User: The target is killer suppression protein HigA from Microcystis.

Target sequence: MDIVFKEKKFENECNSQRSLKKQYGEKMAKKIRQRLDDLKAVIVLEEMRSLPGRCHELLYNRAGQLSLDLVHPLRLIFEPANIPIPQKADGGIDWKKVTAVVIIGIDDTHD

Starting binder sequence: QEERRRILRELLRELRRPGITLYEVVRLIEEAAERNPEQAAFWADLEREVKRVFYQPGHDIRELIRVVERKLRQ

Predicted structure:
């Protein structure tokens, strides 16, 4: 899928593996790179269901966001970038129609 | 100035295209900044404003069009 970053600082950190390692350490840098590479490689969001990282929609105050596992307890948070955001009749995201994502950042979701 | 207006008109045409995503909008703005470094601050400001509008609840494509139209009148 096509990837855009919400924050320029995080985009710049992700632009080199050395910057990722310096900022987040070796294990986190490998996970971040793998998740971004997987997101880039799939055609639609639905394909992420078959990849590692437990890609899923967040609930409650984070409804509309999605999560991929990094090094526990941290997650990569992102949203659909389609205009408008594809929705199913019940109000959930239509993953088969999501062709682009916006990367929000890294967070501890405390689920 | 003339190149800036040409790029803004192109962006307006793209925003009216069905199936547009934030990626394509941001790509056009970033390409404009890369090719026109003397105007990089203008394009960086437009990118920030477009992203801010996209994250507003209840936004639609017309709000993004209004942002670009305002810049075209400047």
């Amino acid at each position: 899928m096509d990837i855009v970053f919400k924050e320029k600082k995080f985009e710049n950190e992700c632009n080199s593996q050395r910057s990722l390692k310096k900022q987040y350490g070796e294990k986190m840098a490998k996970k971040i790179r793998q998740r971004l590479d997987d997101l880039k490689a799939v055609i639609v969001l639905e394909e992420m269901r078959s990849l590692p990282g437990r890609c899923h929609e967040l609930l409650y105050n984070r409804a509309g966001q999605l999560s991929l596992d990094l090094v526990h307890p941290l997650r990569l948070i992102f949203e659909p970038a389609n205009i408008p955001i594809p929705q199913k009749a019940d109000g959930g995201i239509d993953w088969k129609k999501v062709t682009a994502v916006v990367i929000i950042g890294i967070d501890d979701t405390h689920d | 100035q003339e190149e800036r207006r040409r790029i803004l008109r192109e962006l307006l045409r793209e925003l009216r295209r069905p199936g547009i995503t934030l990626y394509e909008v941001v790509r056009l703005i970033e390409e404009a900044a890369e090719r026109n470094p003397e105007q990089a601050a203008f394009w960086a400001d437009l990118e920030r404003e477009v992203k801010r509008v996209f994250y507003q609840p209840g936004h639609d494509i017309r709000e993004l069009i209004r942002v670009v139209e305002r810049k075209l009148r400047q």

Model: All structures and outcomes here come from computational prediction and have not been tested in experiments.

User: What does Glu30Arg do to the binder?

Model: Glu30, in the binder's second helix, forms a salt bridge with target Lys8 but lies near the like-charged Glu11. The replacement improves predicted binding and is carried forward. Arg30 reverses the arrangement, pairing with Glu11 while sitting near Lys8. Each version has an attraction and a repulsion, so the contacts alone don't explain the gain, though the longer arginine may reach its partner more comfortably.

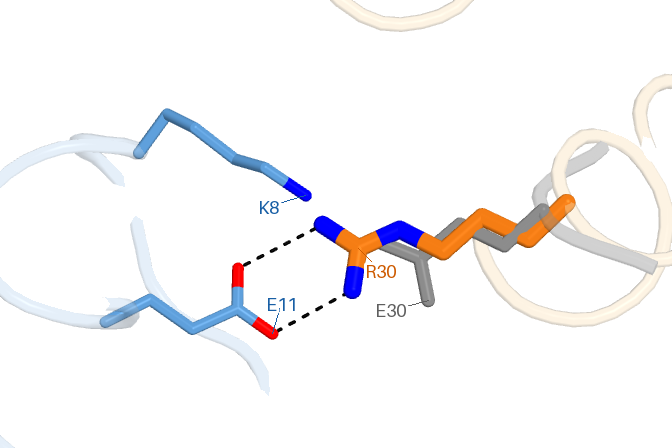
Glu30Arg beside target Lys8 and Glu11, with the old side chain gray, the new one orange and target residues blue. Each close-up shows one of several predicted models, with close polar atoms joined by dashes; the text goes by what most predictions agree on, which may be fewer bonds.

User: How does Tyr55Leu fare on top of that?

Model: Tyr55, in the third helix, rests against target Lys6, Val102 and Ile104. This candidate scores far above the best design so far and takes its place. Leu55 keeps the same partners, and binder Ile20 gains side-chain contact with target Ile83. A smaller, fully nonpolar residue probably fits this greasy patch better and lets the binder settle closer.

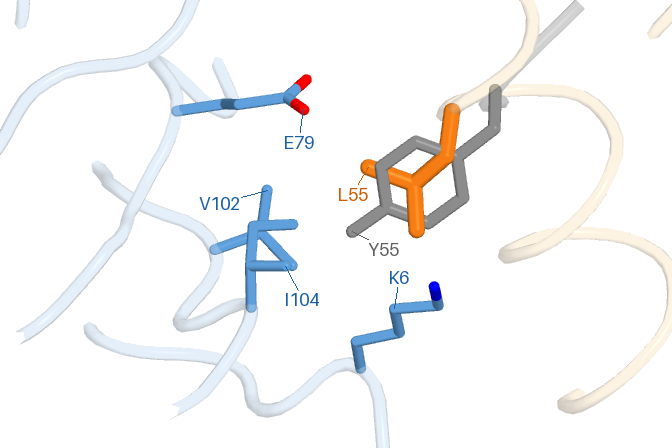
Tyr55Leu with target Lys6, Glu79, Val102 and Ile104.

User: What about Leu22Ala, in the second helix?

Model: Leu22 lies against target Val4 and Val102, and forms a backbone hydrogen bond with Ala81. Predicted binding is sharply reduced, and the binder no longer has a reliable placement. Alanine could still make the backbone bond, so the likely cause is the loss of hydrophobic bulk against the two valines.

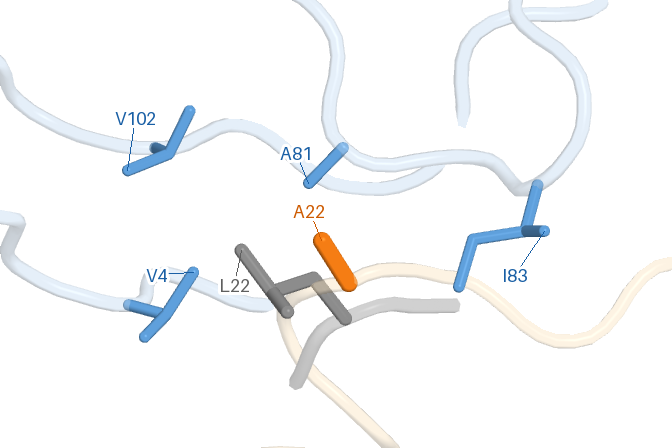
Leu22Ala overlaid on the earlier pose, with target Val4, Ala81, Ile83 and Val102.

User: And if Arg30 becomes tyrosine?

Model: Arg30Tyr replaces the residue that pairs with target Glu11. It is expected to hurt badly, so arginine stays. Tyr30 hydrogen-bonds to target Lys8 instead, while binder Leu55 loses Val102 and Ile104, and Ile20 loses its side-chain contact with Ile83. The neutral bond seems a poor substitute for the salt bridge, and the ring may shift the binder.

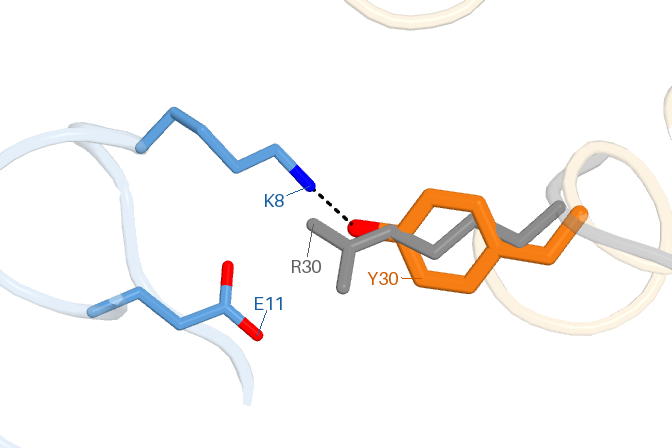
Arg30Tyr near target Lys8 and Glu11.

User: The next candidate combines Thr21Tyr, Lys51Asp and Phe54Ile. What happens?

Model: Thr21, in the loop before the second helix, touches target Asn82 and Ala100. In the third helix, Lys51 hydrogen-bonds to the backbone of Phe5 and leans on Lys6, while Phe54 covers Ala81 and Ile83. The candidate scores far below the best design so far, and its position on the target is uncertain. Crowding at 21, a lost hydrogen bond at 51 or thinner packing at 54 could each contribute, but this candidate cannot separate them.

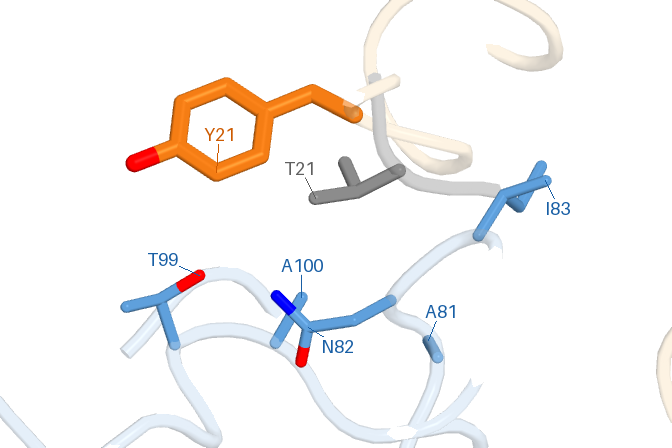
Thr21Tyr overlaid on the earlier pose, with target Ala81, Asn82, Ile83, Thr99 and Ala100.

User: How about Thr21Leu alone?

Model: This changes only the small polar residue against target Asn82 and Ala100. Predicted binding is greatly reduced, with no dependable arrangement of the complex. Leucine may be too large here. Threonine also often stabilizes the start of a helix through its hydroxyl, which leucine cannot do.

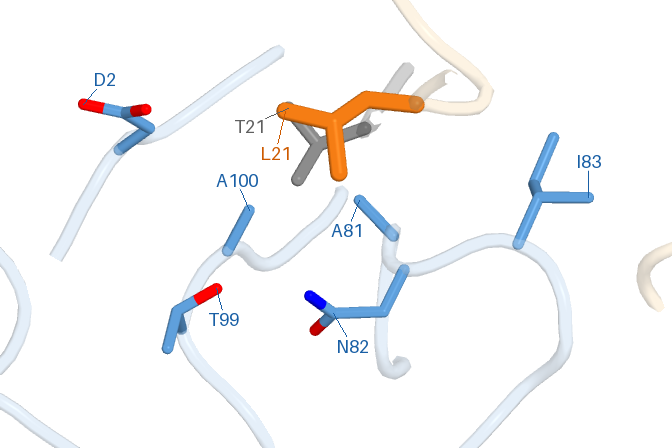
Thr21Leu among target Asp2, Ala81, Asn82, Ile83, Thr99 and Ala100.

User: What does Ile20Tyr do in the same loop?

Model: Ile20 meets target Ile83 through both a backbone hydrogen bond and its side chain. Tyrosine is expected to hurt a great deal, and the prediction cannot place the binder with confidence. A rigid ring may not fit while the two backbones stay close enough to pair.

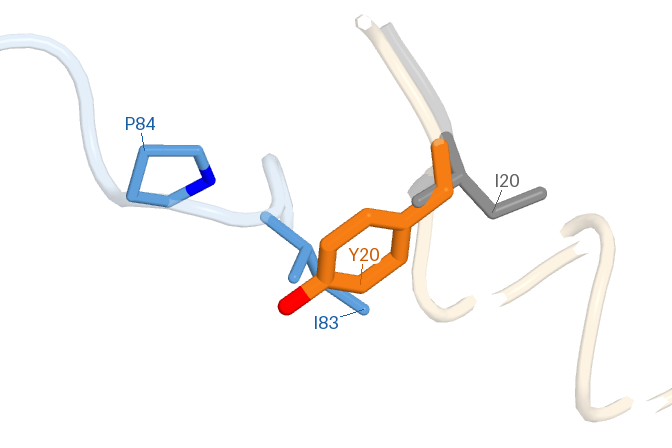
Ile20Tyr overlaid on the earlier pose, beside target Ile83 and Pro84.

User: And Ile20Trp?

Model: The starting point is again Ile20 against target Ile83. This candidate also scores far below the best design so far and has no well-defined docking position. Both aromatic residues behave alike, which suggests trouble with ring bulk rather than with tyrosine's hydroxyl.

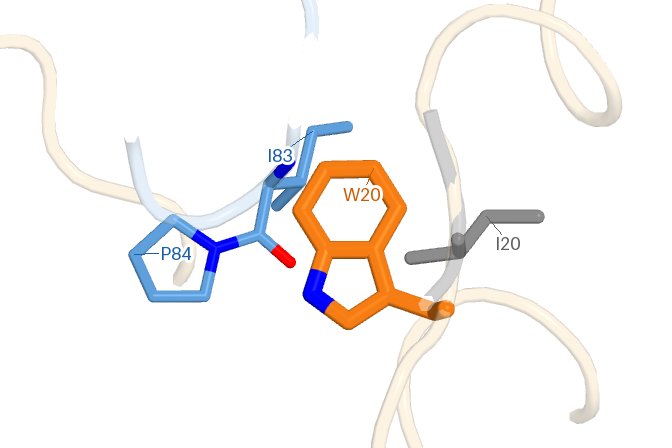
Ile20Trp overlaid on the earlier pose, next to target Ile83 and Pro84.

User: What about Ile20Met?

Model: The same backbone and side-chain contacts with target Ile83 are at stake. Predicted binding is improved, and methionine is carried forward. Met20 keeps both, although binder Glu24 now lies near the like-charged target Asp2. The contacts show no obvious gain, but a flexible, unbranched chain may adapt to Ile83 better than isoleucine or a ring.

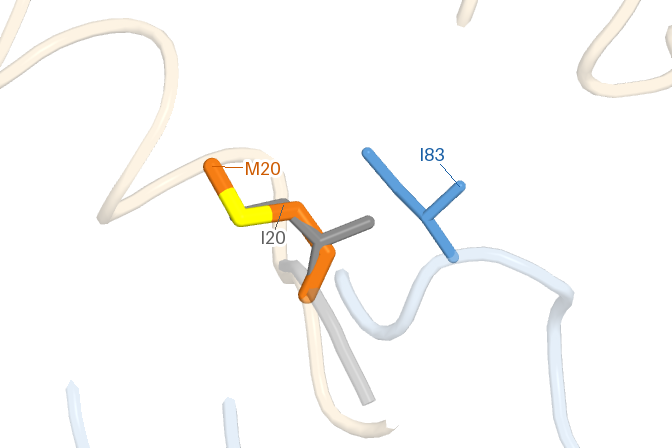
Ile20Met against target Ile83.

User: How do Leu22Val, Glu24Gln and Phe54Leu work together?

Model: Leu22 touches target Val4 and Val102 and bonds to the Ala81 backbone, Glu24 sits near Asp2, and Phe54 spans Ala81, Ile83 and Ile85. Together the replacements are expected to hurt considerably. Val22 keeps the old contacts and adds packing with Ala81 and Ile83, Gln24 removes the charge repulsion, and binder Tyr23 reaches Val4. However, Leu54 retains only Ile83, Met20 loses its side-chain contact there, and Leu55 loses Ile104. Poorer hydrophobic coverage plausibly outweighs the gains, though no single replacement can be blamed.

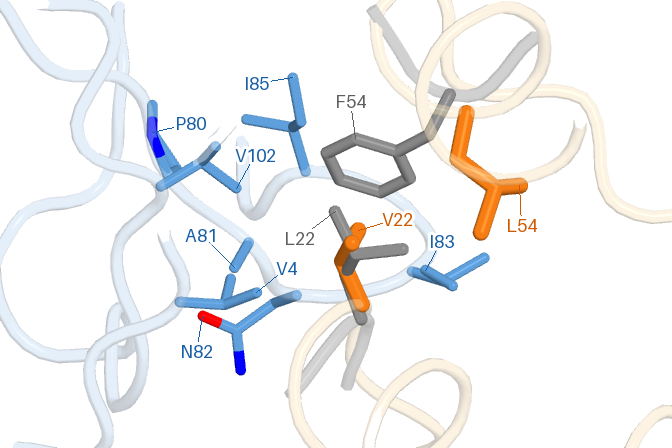
Leu22Val and Phe54Leu with target Val4, Ala81, Ile83, Ile85 and Val102.

User: What if the only replacement is Phe54Tyr?

Model: The Phe54 ring lies across target Ala81, Ile83 and Ile85. With tyrosine, the candidate scores far below the best design so far, and no trustworthy complex emerges. The only addition is a hydroxyl, so this nonpolar site probably lacks either room or a hydrogen-bond partner for it.

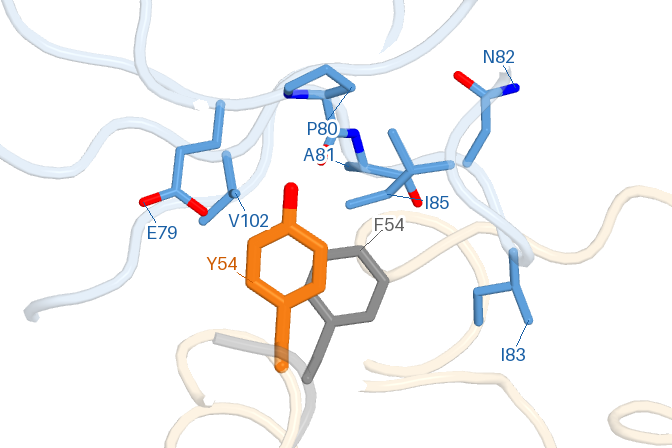
Phe54Tyr overlaid on the earlier pose, with target residues including Pro80, Ala81, Ile83 and Ile85.

User: What does Leu55Asn do next door?

Model: Leu55 nestles against target Lys6, Val102 and Ile104. Asparagine strongly reduces predicted binding. It still touches Lys6 and adds a hydrogen bond to it, but leaves Val102 and Ile104. Binder Phe54 picks up Val102, while Met20 loses side-chain contact with Ile83. The polar bond apparently cannot repay the lost hydrophobic packing.

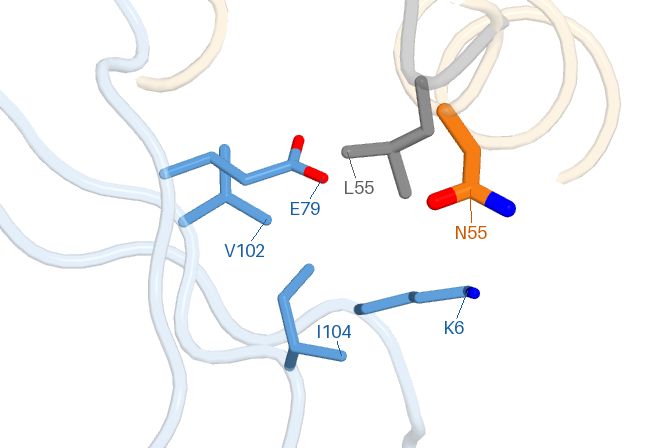
Leu55Asn near target Lys6, Glu79, Val102 and Ile104.

User: How does Arg30Tyr fare now that Met20 is present?

Model: Arg30 still forms its salt bridge with target Glu11. The candidate scores below the best design so far, though by less than last time. Tyr30 again hydrogen-bonds to Lys8, and binder Glu47 gains a salt bridge with that lysine, but the Met20 side chain loses Ile83. In both backgrounds, pairing with Glu11 seems the more valuable option.

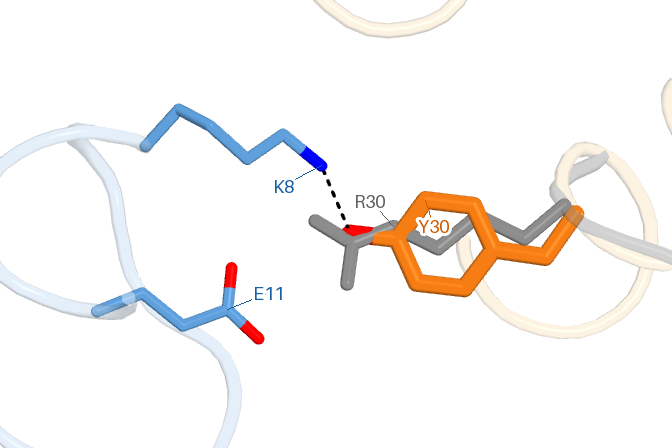
Arg30Tyr with target Lys8 and Glu11.

User: What about Lys51Glu?

Model: Lys51 donates a hydrogen bond to the backbone of target Phe5 and lies along Lys6. The charge reversal is expected to hurt severely, and the binder's placement becomes unreliable. Glutamate might seem suited to a nearby lysine, but it cannot donate that bond, and its charge may sit badly beside backbone carbonyl oxygens.

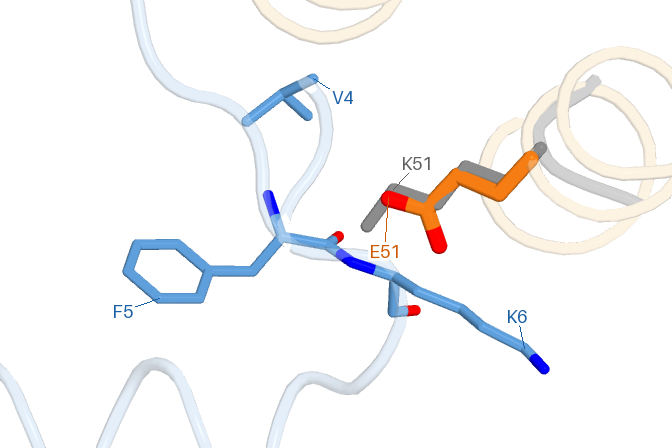
Lys51Glu overlaid on the earlier pose, with target Val4, Phe5 and Lys6.

User: And Val25Ile, in the second helix?

Model: Val25 only grazes target Ile83. Predicted binding is essentially unchanged, so valine stays. Ile25 makes the same marginal contact, suggesting that the extra carbon adds little to the interface.

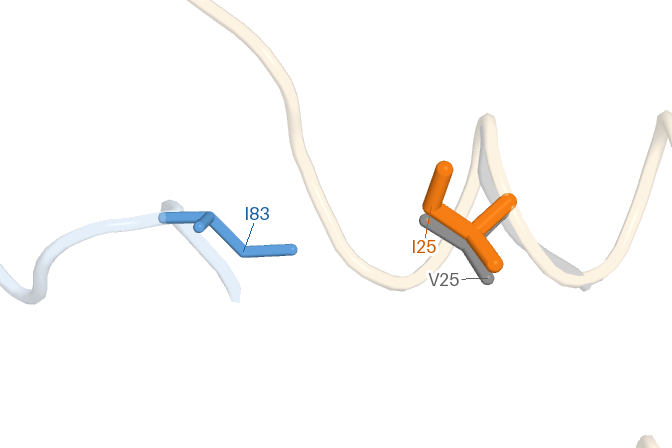
Val25Ile near target Ile83.

User: What happens with Met20Val, Tyr23Trp and Leu55Val together?

Model: Met20 holds target Ile83, Tyr23 in the second helix rests on Asp2 and Ile3, and Leu55 contacts Lys6, Val102 and Ile104. The candidate scores far below the best design so far, without a credible docked position. The valines may be too short to reach their partners, or tryptophan may crowd the target's first strand. Their separate effects are unknown.

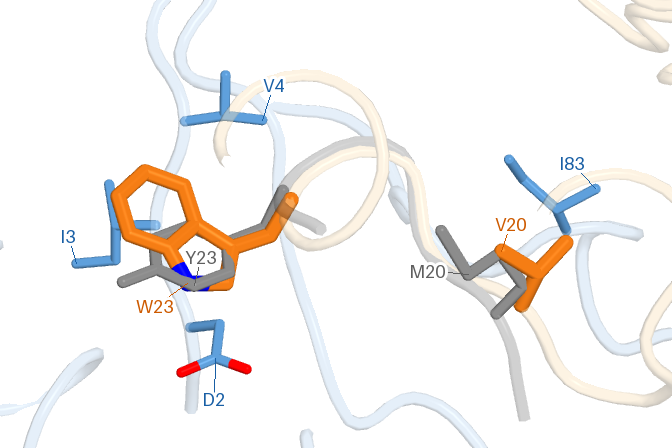
Tyr23Trp and Met20Val overlaid on the earlier pose, with target Asp2, Ile3, Val4 and Ile83.

User: How does Lys51Asn compare?

Model: It replaces the long side chain that reaches the target's Phe5 backbone and Lys6. Predicted binding is heavily reduced. Asn51 only brushes those residues, so it is probably too short and polar to preserve either the hydrogen bond or the packing.

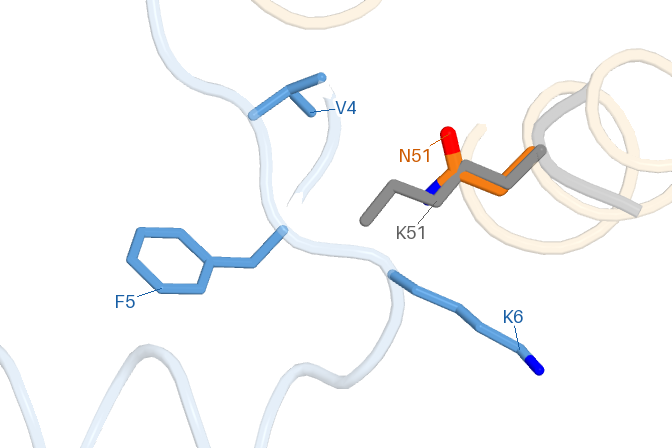
Lys51Asn beside target Val4, Phe5 and Lys6.

User: What about Lys51Ile with Ile61Ala and Arg73Ala?

Model: Lys51 again starts out against target Phe5 and Lys6. In the fourth helix, Ile61 touches Ile83, while Arg73 has no consistent partner on the target. This combination is expected to help, and all three replacements are carried forward. Ile51 gives up the hydrogen bond but stays against Lys6, and Ala61 keeps only faint contact with Ile83. Ala73 remains out of contact, and binder Tyr23 takes over from Val26 against Val4. Nonpolar contact with the Lys6 chain may matter more than the bond, which would fit the results with glutamate and asparagine, but the gain cannot be assigned to one replacement.

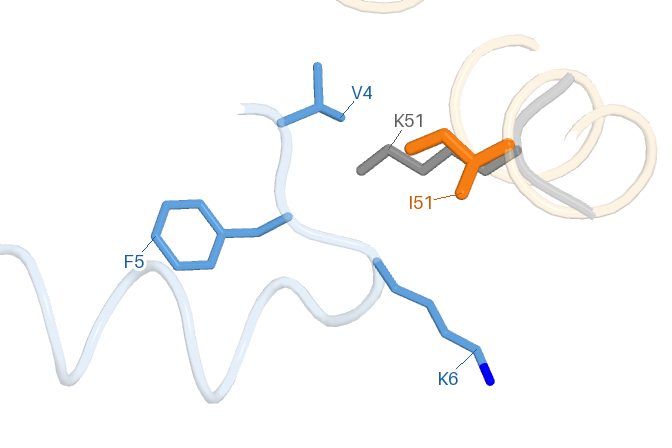
Lys51Ile with target Val4, Phe5 and Lys6.

User: And Arg30Asp?

Model: Arg30 remains paired with target Glu11. Aspartate scores below the best design so far, so arginine is kept. Asp30 finds no stable partner, probably being too short to reach Lys8 and unable to pair with Glu11. Binder Val26 regains Val4 as Tyr23 loses it, and Glu24 is no longer close to Asp2.

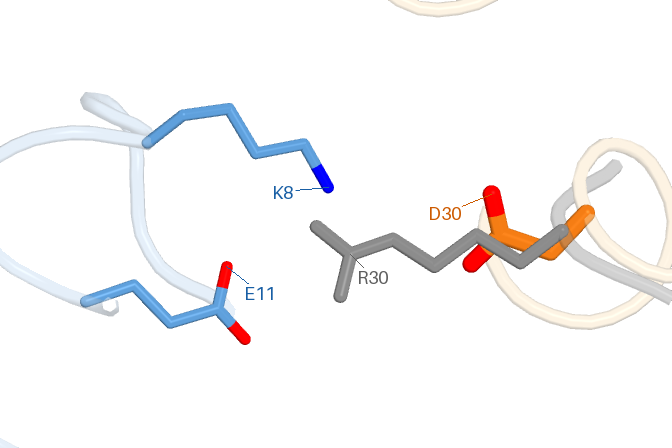
Arg30Asp near target Lys8 and Glu11.

User: Which design is best overall?

Model: It is the one carrying Ile20Met, Glu30Arg, Lys51Ile, Tyr55Leu, Ile61Ala and Arg73Ala. It scores far above the starting design, and its interface is predicted with confidence.

Final binder sequence: QEERRRILRELLRELRRPGMTLYEVVRLIREAAERNPEQAAFWADLEREVIRVFLQPGHDARELIRVVERKLAQ

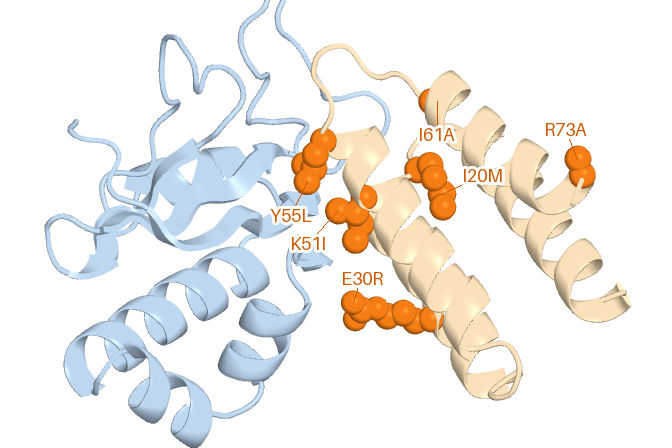
The whole final complex, with the target pale blue, the binder pale orange and side chains that differ from the start as orange spheres.

User: What does this target want from a binder?

Model: The predictions favor closely fitted nonpolar side chains, supported by backbone hydrogen bonds from binder residues 20 and 22 to target Ile83 and Ala81. Leu22 covers target Val4, Ala81 and Val102, with Tyr23 alongside on Asp2 and Val4. Phe54 spans Pro80, Ala81, Ile83 and Ile85, and Leu55 meets Lys6, Val102 and Ile104. Binder His59 and Leu64 add contacts with Ile85 and Ile83 respectively, though neither was varied.

Around that core, the predictions favor flexible methionine at binder position 20, small threonine at 21, and arginine at 30 to pair with target Glu11. Position 51 appears to need a hydrocarbon surface against Lys6, as lysine or isoleucine provides, though isoleucine appeared only alongside other replacements.

They argue against aromatic rings at 20, leucine at 21, alanine at 22, tyrosine or acidic residues at 30, glutamate or asparagine at 51, and polar groups at 54 or 55. On this surface, a new hydrogen bond is not expected to make up for lost hydrophobic fit.